Biochemist: The target is a PRELI/MSF1 domain-containing protein from Rhabditida.

Target sequence: MRLWESPSHVFPYSFEQVAAAFWDRYPNSKAQHILSEDVIERRIEGDQIITKKLIVKKGATFMKSVPRWMSKLANIQVVPTLEESIYDRETRTLTTYTRNISCISMVNVHERCVYKPNESRWGESGIIPEQRTNLERAVWVDVNYGRINSLIERFLVMSFRKSVKKTVIGLTEKLEEKLVI

Starting minibinder: MKKLKKLLRKIFGKKTAKKVLKIVIRLGKKYLKSGDDKKFREKLADKLFAVKDKTVDKIVKVAVKEFNQ

Predicted starting complex, target first:
């Protein structure tokens, strides 16, 4: 299995603004591969709001550049994913876990994101710390396909790294929409 | 750290084992030096969120032994 951790990203918005935009991030111009987004569970446990979403993604968008030797993956038309988000108002953190729930015997892609206020001191970027939010992202890719597992894992990690830039742009688009009154 | 390196290479392969070893060392310096084994296990499991608890426990057992040497 392979681990990839993204560089930390900083949004020039408060934690509460970023968390609100996260919940409403679809639709956006960078997420046209999203077929459906459904809240399947939401509960409040003390200072935490826990949300489970079923997000169905186009496989064709994911598979557009798939090499022919990955033929079993190339035939996947839809990818159902489960997203669990934990919003904690006391710690001011939003933690998300996303995983595919189909083809789990062959491929498991587990993503975690953590959003929290930037703890950097005043003056670093001209933005006060309470108006900045850090995003830390990591993904584990585990493939049990056959003899080429490591090659497939490398390909999926590279594909994921490319998509991260679009995800950040899409969330930023939502943040800008919420601030235009 | 030889036993820990060997275990991580068996579980994750060469390249990923190097990344995981850095995580274990950093968390060990922070939490195992102060004897907070519970916090070490908690923080390691958080970083290894896709790894089964049984495997995390095996890593913790070896790491605790080697940090105490």
């Amino acid at each position: 299995m392979r681990l990839w951790e993204s560089p930390s990203h900083v949004f020039p918005y408060s934690f509460e603004q970023v968390a609100a935009a996260f919940w409403d991030r679809y639709p956006n111009s960078k997420a046209q591969h999203i077929l459906s987004e459904d809240v399947i569970e939401r509960r409040i446990e003390g200072d935490q709001i826990i949300t489970k979403k079923l997000i169905v993604k186009k496989g064709a968008t994911f598979m557009k550049s798939v090499p022919r030797w990955m033929s079993k993956l190339a035939n996947i038309q839809v990818v159902p994913t489960l997203e669990e988000s934990i919003y904690d108002r006391e710690t001011r953190t939003l933690t998300t876990y996303t995983r595919n729930i189909s083809c789990i015997s062959m491929v498991n892609v587990h993503e975690r994101c953590v959003y929290k206020p930037n703890e950097s001191r005043w003056g670093e970027s001209g933005i006060i710390p309470e108006q900045r939010t850090n995003l830390e992202r990591a993904v584990w890719v585990d493939v049990n396909y056959g003899r080429i597992n490591s090659l497939i894992e490398r390909f999926l990690v590279m594909s994921f790294r490319k998509s991260v830039k679009k995800t950040v742009i899409g969330l930023t688009e939502k943040l800008e929409e919420k601030l235009v009154i | 750290m030889k036993k820990l390196k060997k275990l991580l290479r068996k579980i994750f392969g060469k390249k990923t084992a190097k990344k995981v070893l850095k995580i274990v060392i950093r968390l060990g310096k922070k939490y195992l030096k102060s004897g907070d084994d519970k916090k070490f296990r908690e923080k390691l499991a958080d970083k290894l969120f896709a790894v089964k608890d049984k495997t995390v426990d095996k890593i913790v057992k070896v790491a605790v032994k080697e940090f105490n040497q």

No binder here has been made or tested; all structures and binding effects are predictions.

The first mutant changes the binder's helix 3 and following loop with K47E, L48M, F49W and A50Q. All four original residues touch target W140. K47 also pairs with target E5, A50 meets target H110, and F49 covers target Y97, H110, E111, R112 and A138. Does predicted affinity fall?

Structural biologist: Yes, sharply, and no reliable pose emerges. Charge reversal and crowding are both plausible causes.

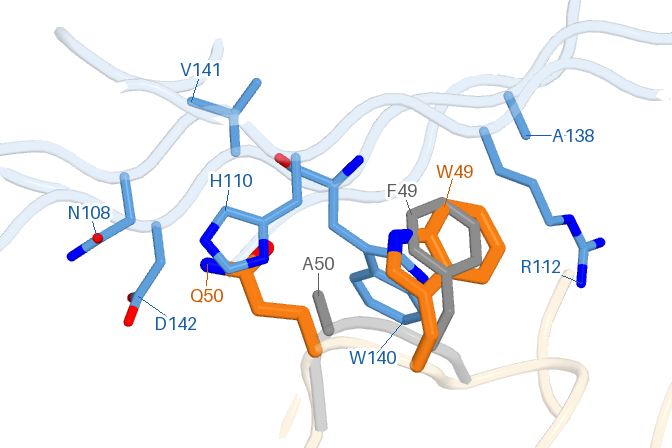
F49W and A50Q near target H110, R112 and W140, with old side chains gray, new ones orange and target residues blue. Each close-up shows one of several predicted models, with close polar atoms joined by dashes; the text follows the consensus of the predictions, so the two can differ.

Biochemist: Does K65E, at a helix 4 position without steady target contact, undermine the starting design, our baseline?

Structural biologist: No, predicted binding keeps pace. Glutamate makes no lasting contact either, and the baseline stays.

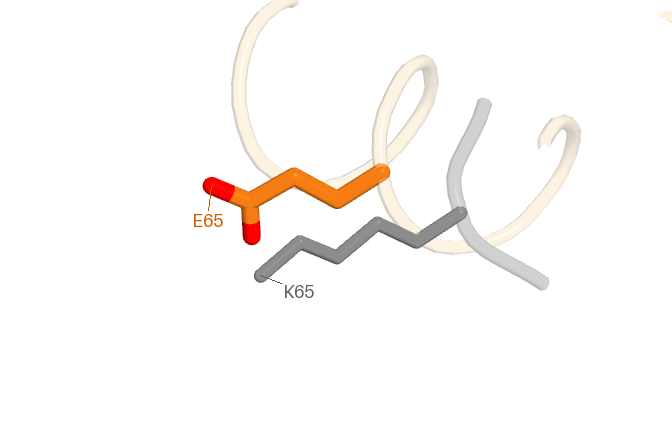
K65E, with no target residue close enough to draw.

Biochemist: Next come F12W, T16S, I23L and L48I. Binder F12 in helix 1, T16 in helix 2 and L48 all rest against target W140. F12 also touches target M1, whose backbone hydrogen-bonds with T16, while I23 grazes target L3 and E5. How does this mutant stack up?

Structural biologist: Behind the baseline in predicted binding. The binder shifts: W12 meets target N108, H110 and W140, S16 hydrogen-bonds to target N108, D142 and N144, and L23 and I48 lack steady contacts. The new bonds apparently cannot replace those lost to target M1, L3 and E5.

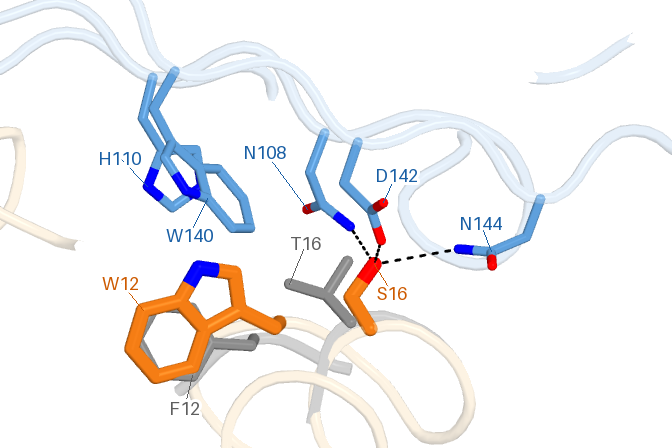
T16S and F12W near target N108, H110, W140, D142 and N144, with the old binder laid onto the new pose.

Biochemist: Assess whether F12Y, K19N, L48M and V51A damage binding. Binder F12 and L48 flank target W140, K19 in helix 2 hydrogen-bonds to target L3's backbone, and loop residue V51 brushes target M1.

Structural biologist: They do; predicted binding suffers badly, leaving no dependable pose. Disturbed packing around target W140 could contribute.

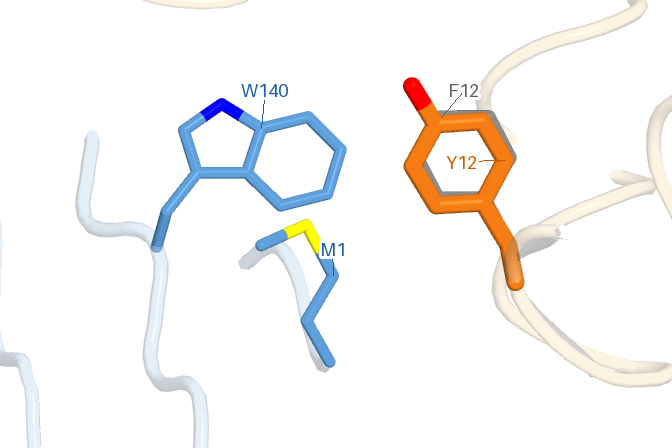
F12Y near target M1 and W140, with the mutant laid onto the earlier pose.

Biochemist: In binder helix 2, K15 sits near target R2 and V20 skims target W140, which loop residues L48 and F49 press against. True or false: a K15L, V20I, L48A and F49L mutant would outperform the baseline.

Structural biologist: False, it is predicted to underperform greatly, with its placement uncertain. Smaller loop side chains probably cover less target surface, though neither mutation is isolated.

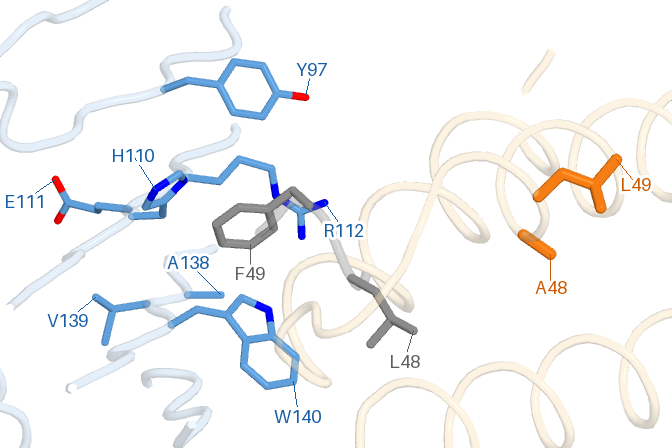
F49L and L48A near target Y97, H110, R112 and W140, with the mutant laid onto the earlier pose.

Biochemist: Binder K15 shares its positive charge with nearby target R2. Is K15E alone going to bind worse?

Structural biologist: No, better, according to the prediction. E15 forms salt bridges with target R2 and R154, apparently turning repulsion into attraction. This becomes the baseline.

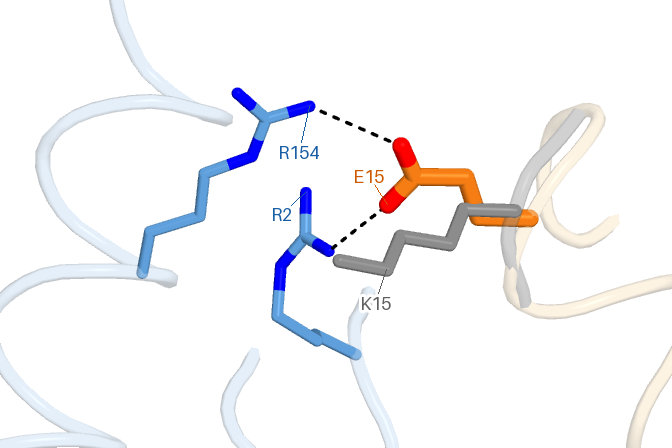
K15E beside target R2 and R154.

Biochemist: Binder K19 hydrogen-bonds to target L3's backbone. Does K19L reduce affinity?

Structural biologist: Yes, computed affinity decreases, so the baseline stays. Leucine only grazes target L3, and its side chain cannot hydrogen-bond, which likely explains the loss.

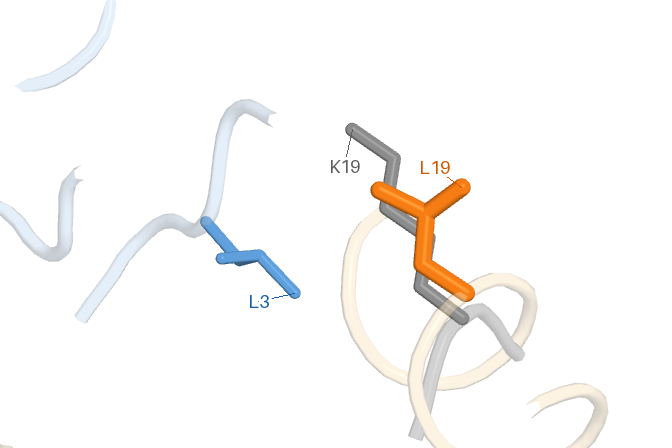
K19L beside target L3.

Biochemist: Binder V60, in helix 4, has no steady target contact. Does V60A undermine the baseline?

Structural biologist: No, modelled binding keeps pace, although the pose shifts. Alanine also stays clear of the target, and we keep valine.

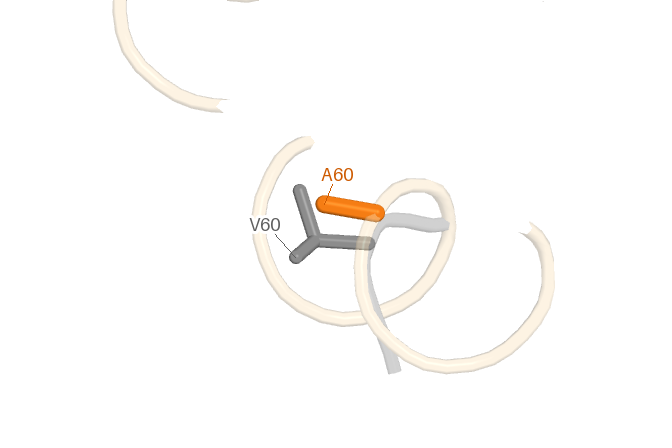
V60A, with no target residue close enough to draw.

Biochemist: Now K19L joins D46E, K54Y and T55K. Binder K19 bonds to target L3, D46 in helix 3 has a backbone hydrogen bond with target R112, and K54 and T55 in helix 4 lack steady contacts. How does this compare?

Structural biologist: Ahead in predicted binding, so all four enter the baseline. E46 lies against target R112 and forms a salt bridge, while binder F49 gains target V139. L19 again only brushes target L3, and Y54 and K55 make no lasting contact. Since K19L alone is unfavorable, the others presumably compensate, perhaps through glutamate's longer reach.

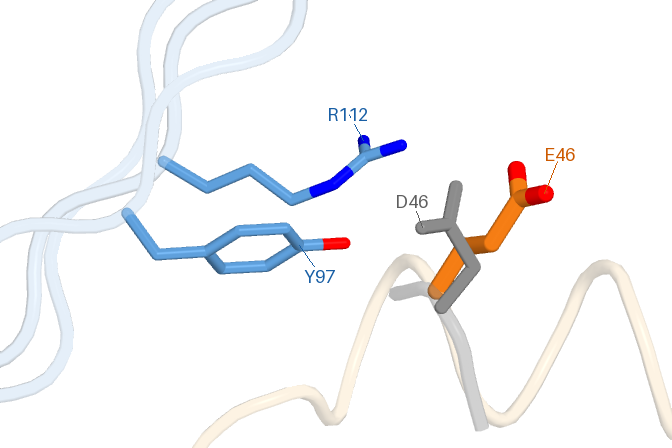
D46E near target Y97 and R112.

Biochemist: Assess whether V24A damages binding. This helix 2 valine has no steady target contact.

Structural biologist: It doesn't; predicted binding is stable. Alanine likewise makes no lasting contact, and the baseline is unchanged.

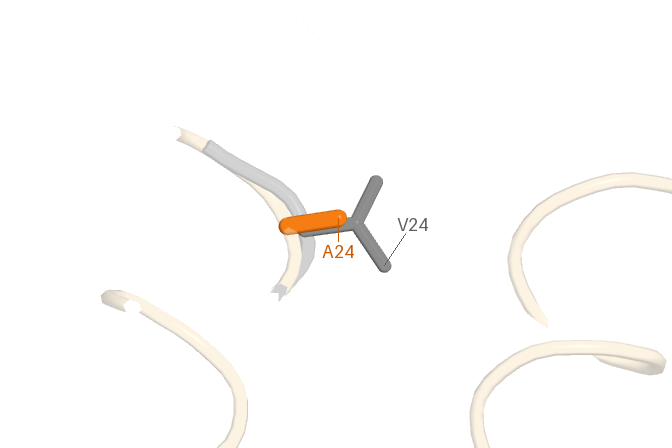
V24A, with no target residue close enough to draw.

Biochemist: Binder E15 pairs with target R2 and R154, E46 pairs with target R112, and V51 brushes target M1. True or false: E15Q, E46V and V51A together would outperform the baseline.

Structural biologist: False, predicted binding is far weaker, with no trustworthy pose. Removing both negative charges probably sacrifices the attraction to those arginines.

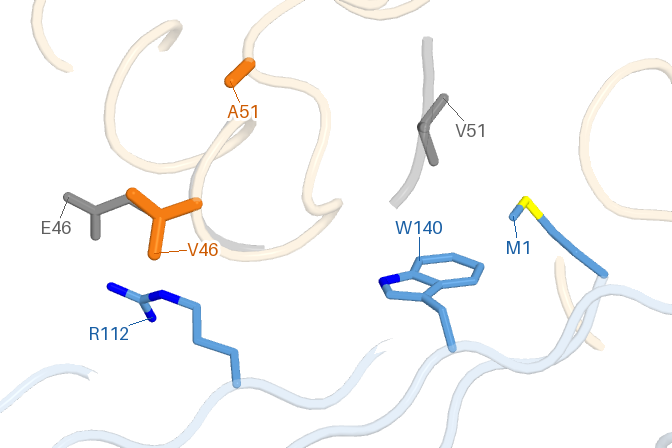
E46V and V51A near target M1, R112 and W140, with the mutant laid onto the earlier pose.

Biochemist: Take E15R, I23M and K47E. Binder E15 pairs with target R2 and R154, I23 grazes target L3 and E5, and K47 bonds with target E5 and W140. Will this bind worse?

Structural biologist: Yes, much worse in the prediction. The pose moves, with R15 near target R2 and E47 near target E5, both like-charge pairings, while M23 skims target L3. E47 gains a salt bridge to target R112, but E46 loses its own, and binder T16 loses its bond to target M1. Mismatched charges seem the likeliest cause.

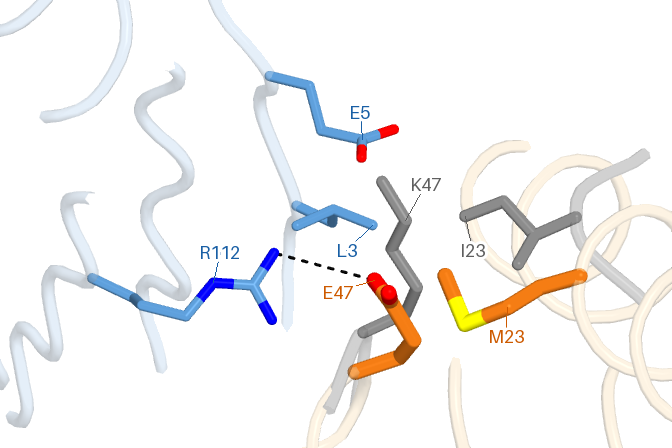
K47E and I23M near target L3, E5 and R112.

Biochemist: Binder F12 and L48 lie against target W140, F12 also meets target M1, and V20 makes glancing contact with target W140. Do F12E, V20L and L48M reduce affinity?

Structural biologist: Yes, predicted affinity drops steeply, and the pose is unresolved. A charge at binder position 12 may suit that greasy patch poorly, though the other mutations could matter too.

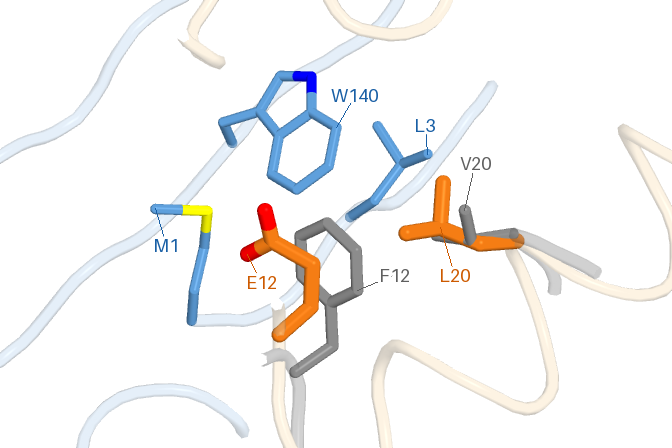
F12E and V20L near target M1, L3 and W140.

Biochemist: Do F12Y, I23A and F49A undermine the baseline? Binder F12 touches target M1 and W140, I23 skims target L3 and E5, and F49 spans the target strands from Y97 to W140.

Structural biologist: Yes, predicted binding weakens severely, without a convincing pose. Losing F49's broad ring is a natural suspect, but F12Y also appears in another poor mutant.

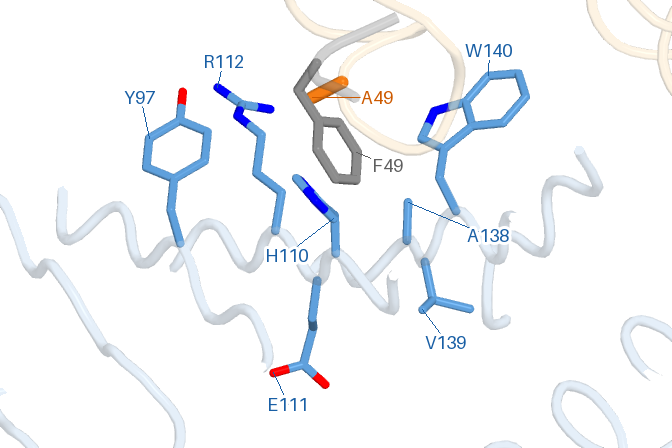
F49A near target Y97, H110, R112, V139 and W140, with the mutant laid onto the earlier pose.

Biochemist: How does a mutant with R9V, S34T and D37Y stack up? The original residues, in binder helices 1, 2 and 3 respectively, lack steady target contacts.

Structural biologist: Ahead in predicted binding, and it becomes the baseline. The replacements make no steady contacts either, so the interface doesn't explain the gain.

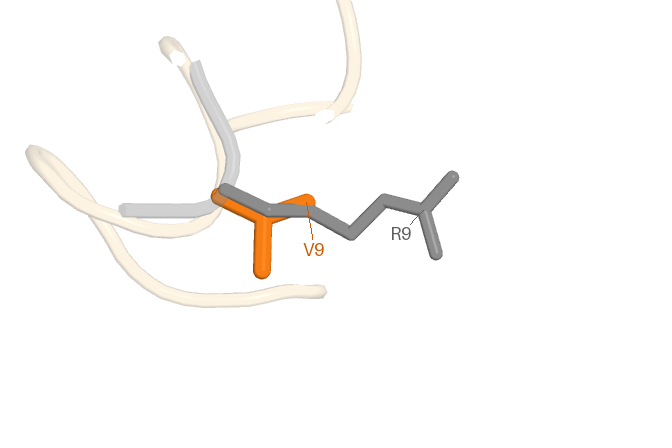
R9V, with no target residue close enough to draw.

Biochemist: Assess whether F12M, T16I and V51Y damage binding. Binder F12 and T16 contact target M1 and W140, and V51 lightly touches both.

Structural biologist: They do; predicted binding suffers heavily, and no reliable pose remains. Isoleucine lacks threonine's hydrogen-bonding hydroxyl and tyrosine may crowd the site, but their effects can't be separated.

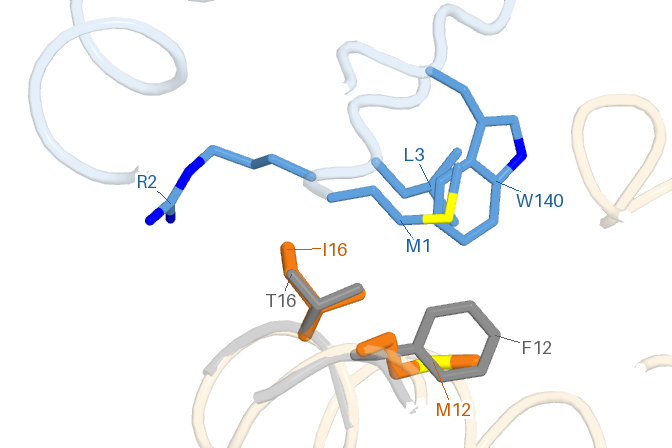
T16I and F12M near target M1, R2, L3 and W140, with the mutant laid onto the earlier pose.

Biochemist: Which design is best overall?

Structural biologist: The one carrying R9V, K15E, K19L, S34T, D37Y, D46E, K54Y and T55K. It is predicted to bind far better than the start, with a confidently modelled interface.

Final sequence: MKKLKKLLVKIFGKETAKLVLKIVIRLGKKYLKTGDYKKFREKLAEKLFAVKDYKVDKIVKVAVKEFNQ

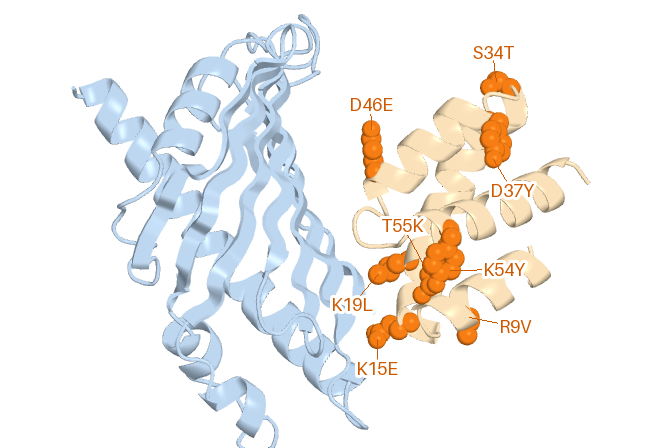
The final complex, with the target pale blue, the binder pale orange and side chains differing from the start as orange spheres.

Biochemist: So what does this target want from a binder?

Structural biologist: The predictions favor hydrophobic packing around target W140, bordered by complementary charges. Binder F12, T16, L48 and A50 surround that tryptophan, T16 also hydrogen-bonds to target M1's backbone, and F49's aromatic ring covers the neighboring strands. Glutamates at binder positions 15 and 46 suit target R2, R154 and R112, while lysine at 47 suits target E5. Of these, only the preference at 15 rests on a single mutation.

The predictions argue against like-charge pairings, and against giving up binder K19's hydrogen bond without compensation. They also discourage remodelling binder F12, L48 or F49: every mutant altering them fares worse, though always with other mutations present.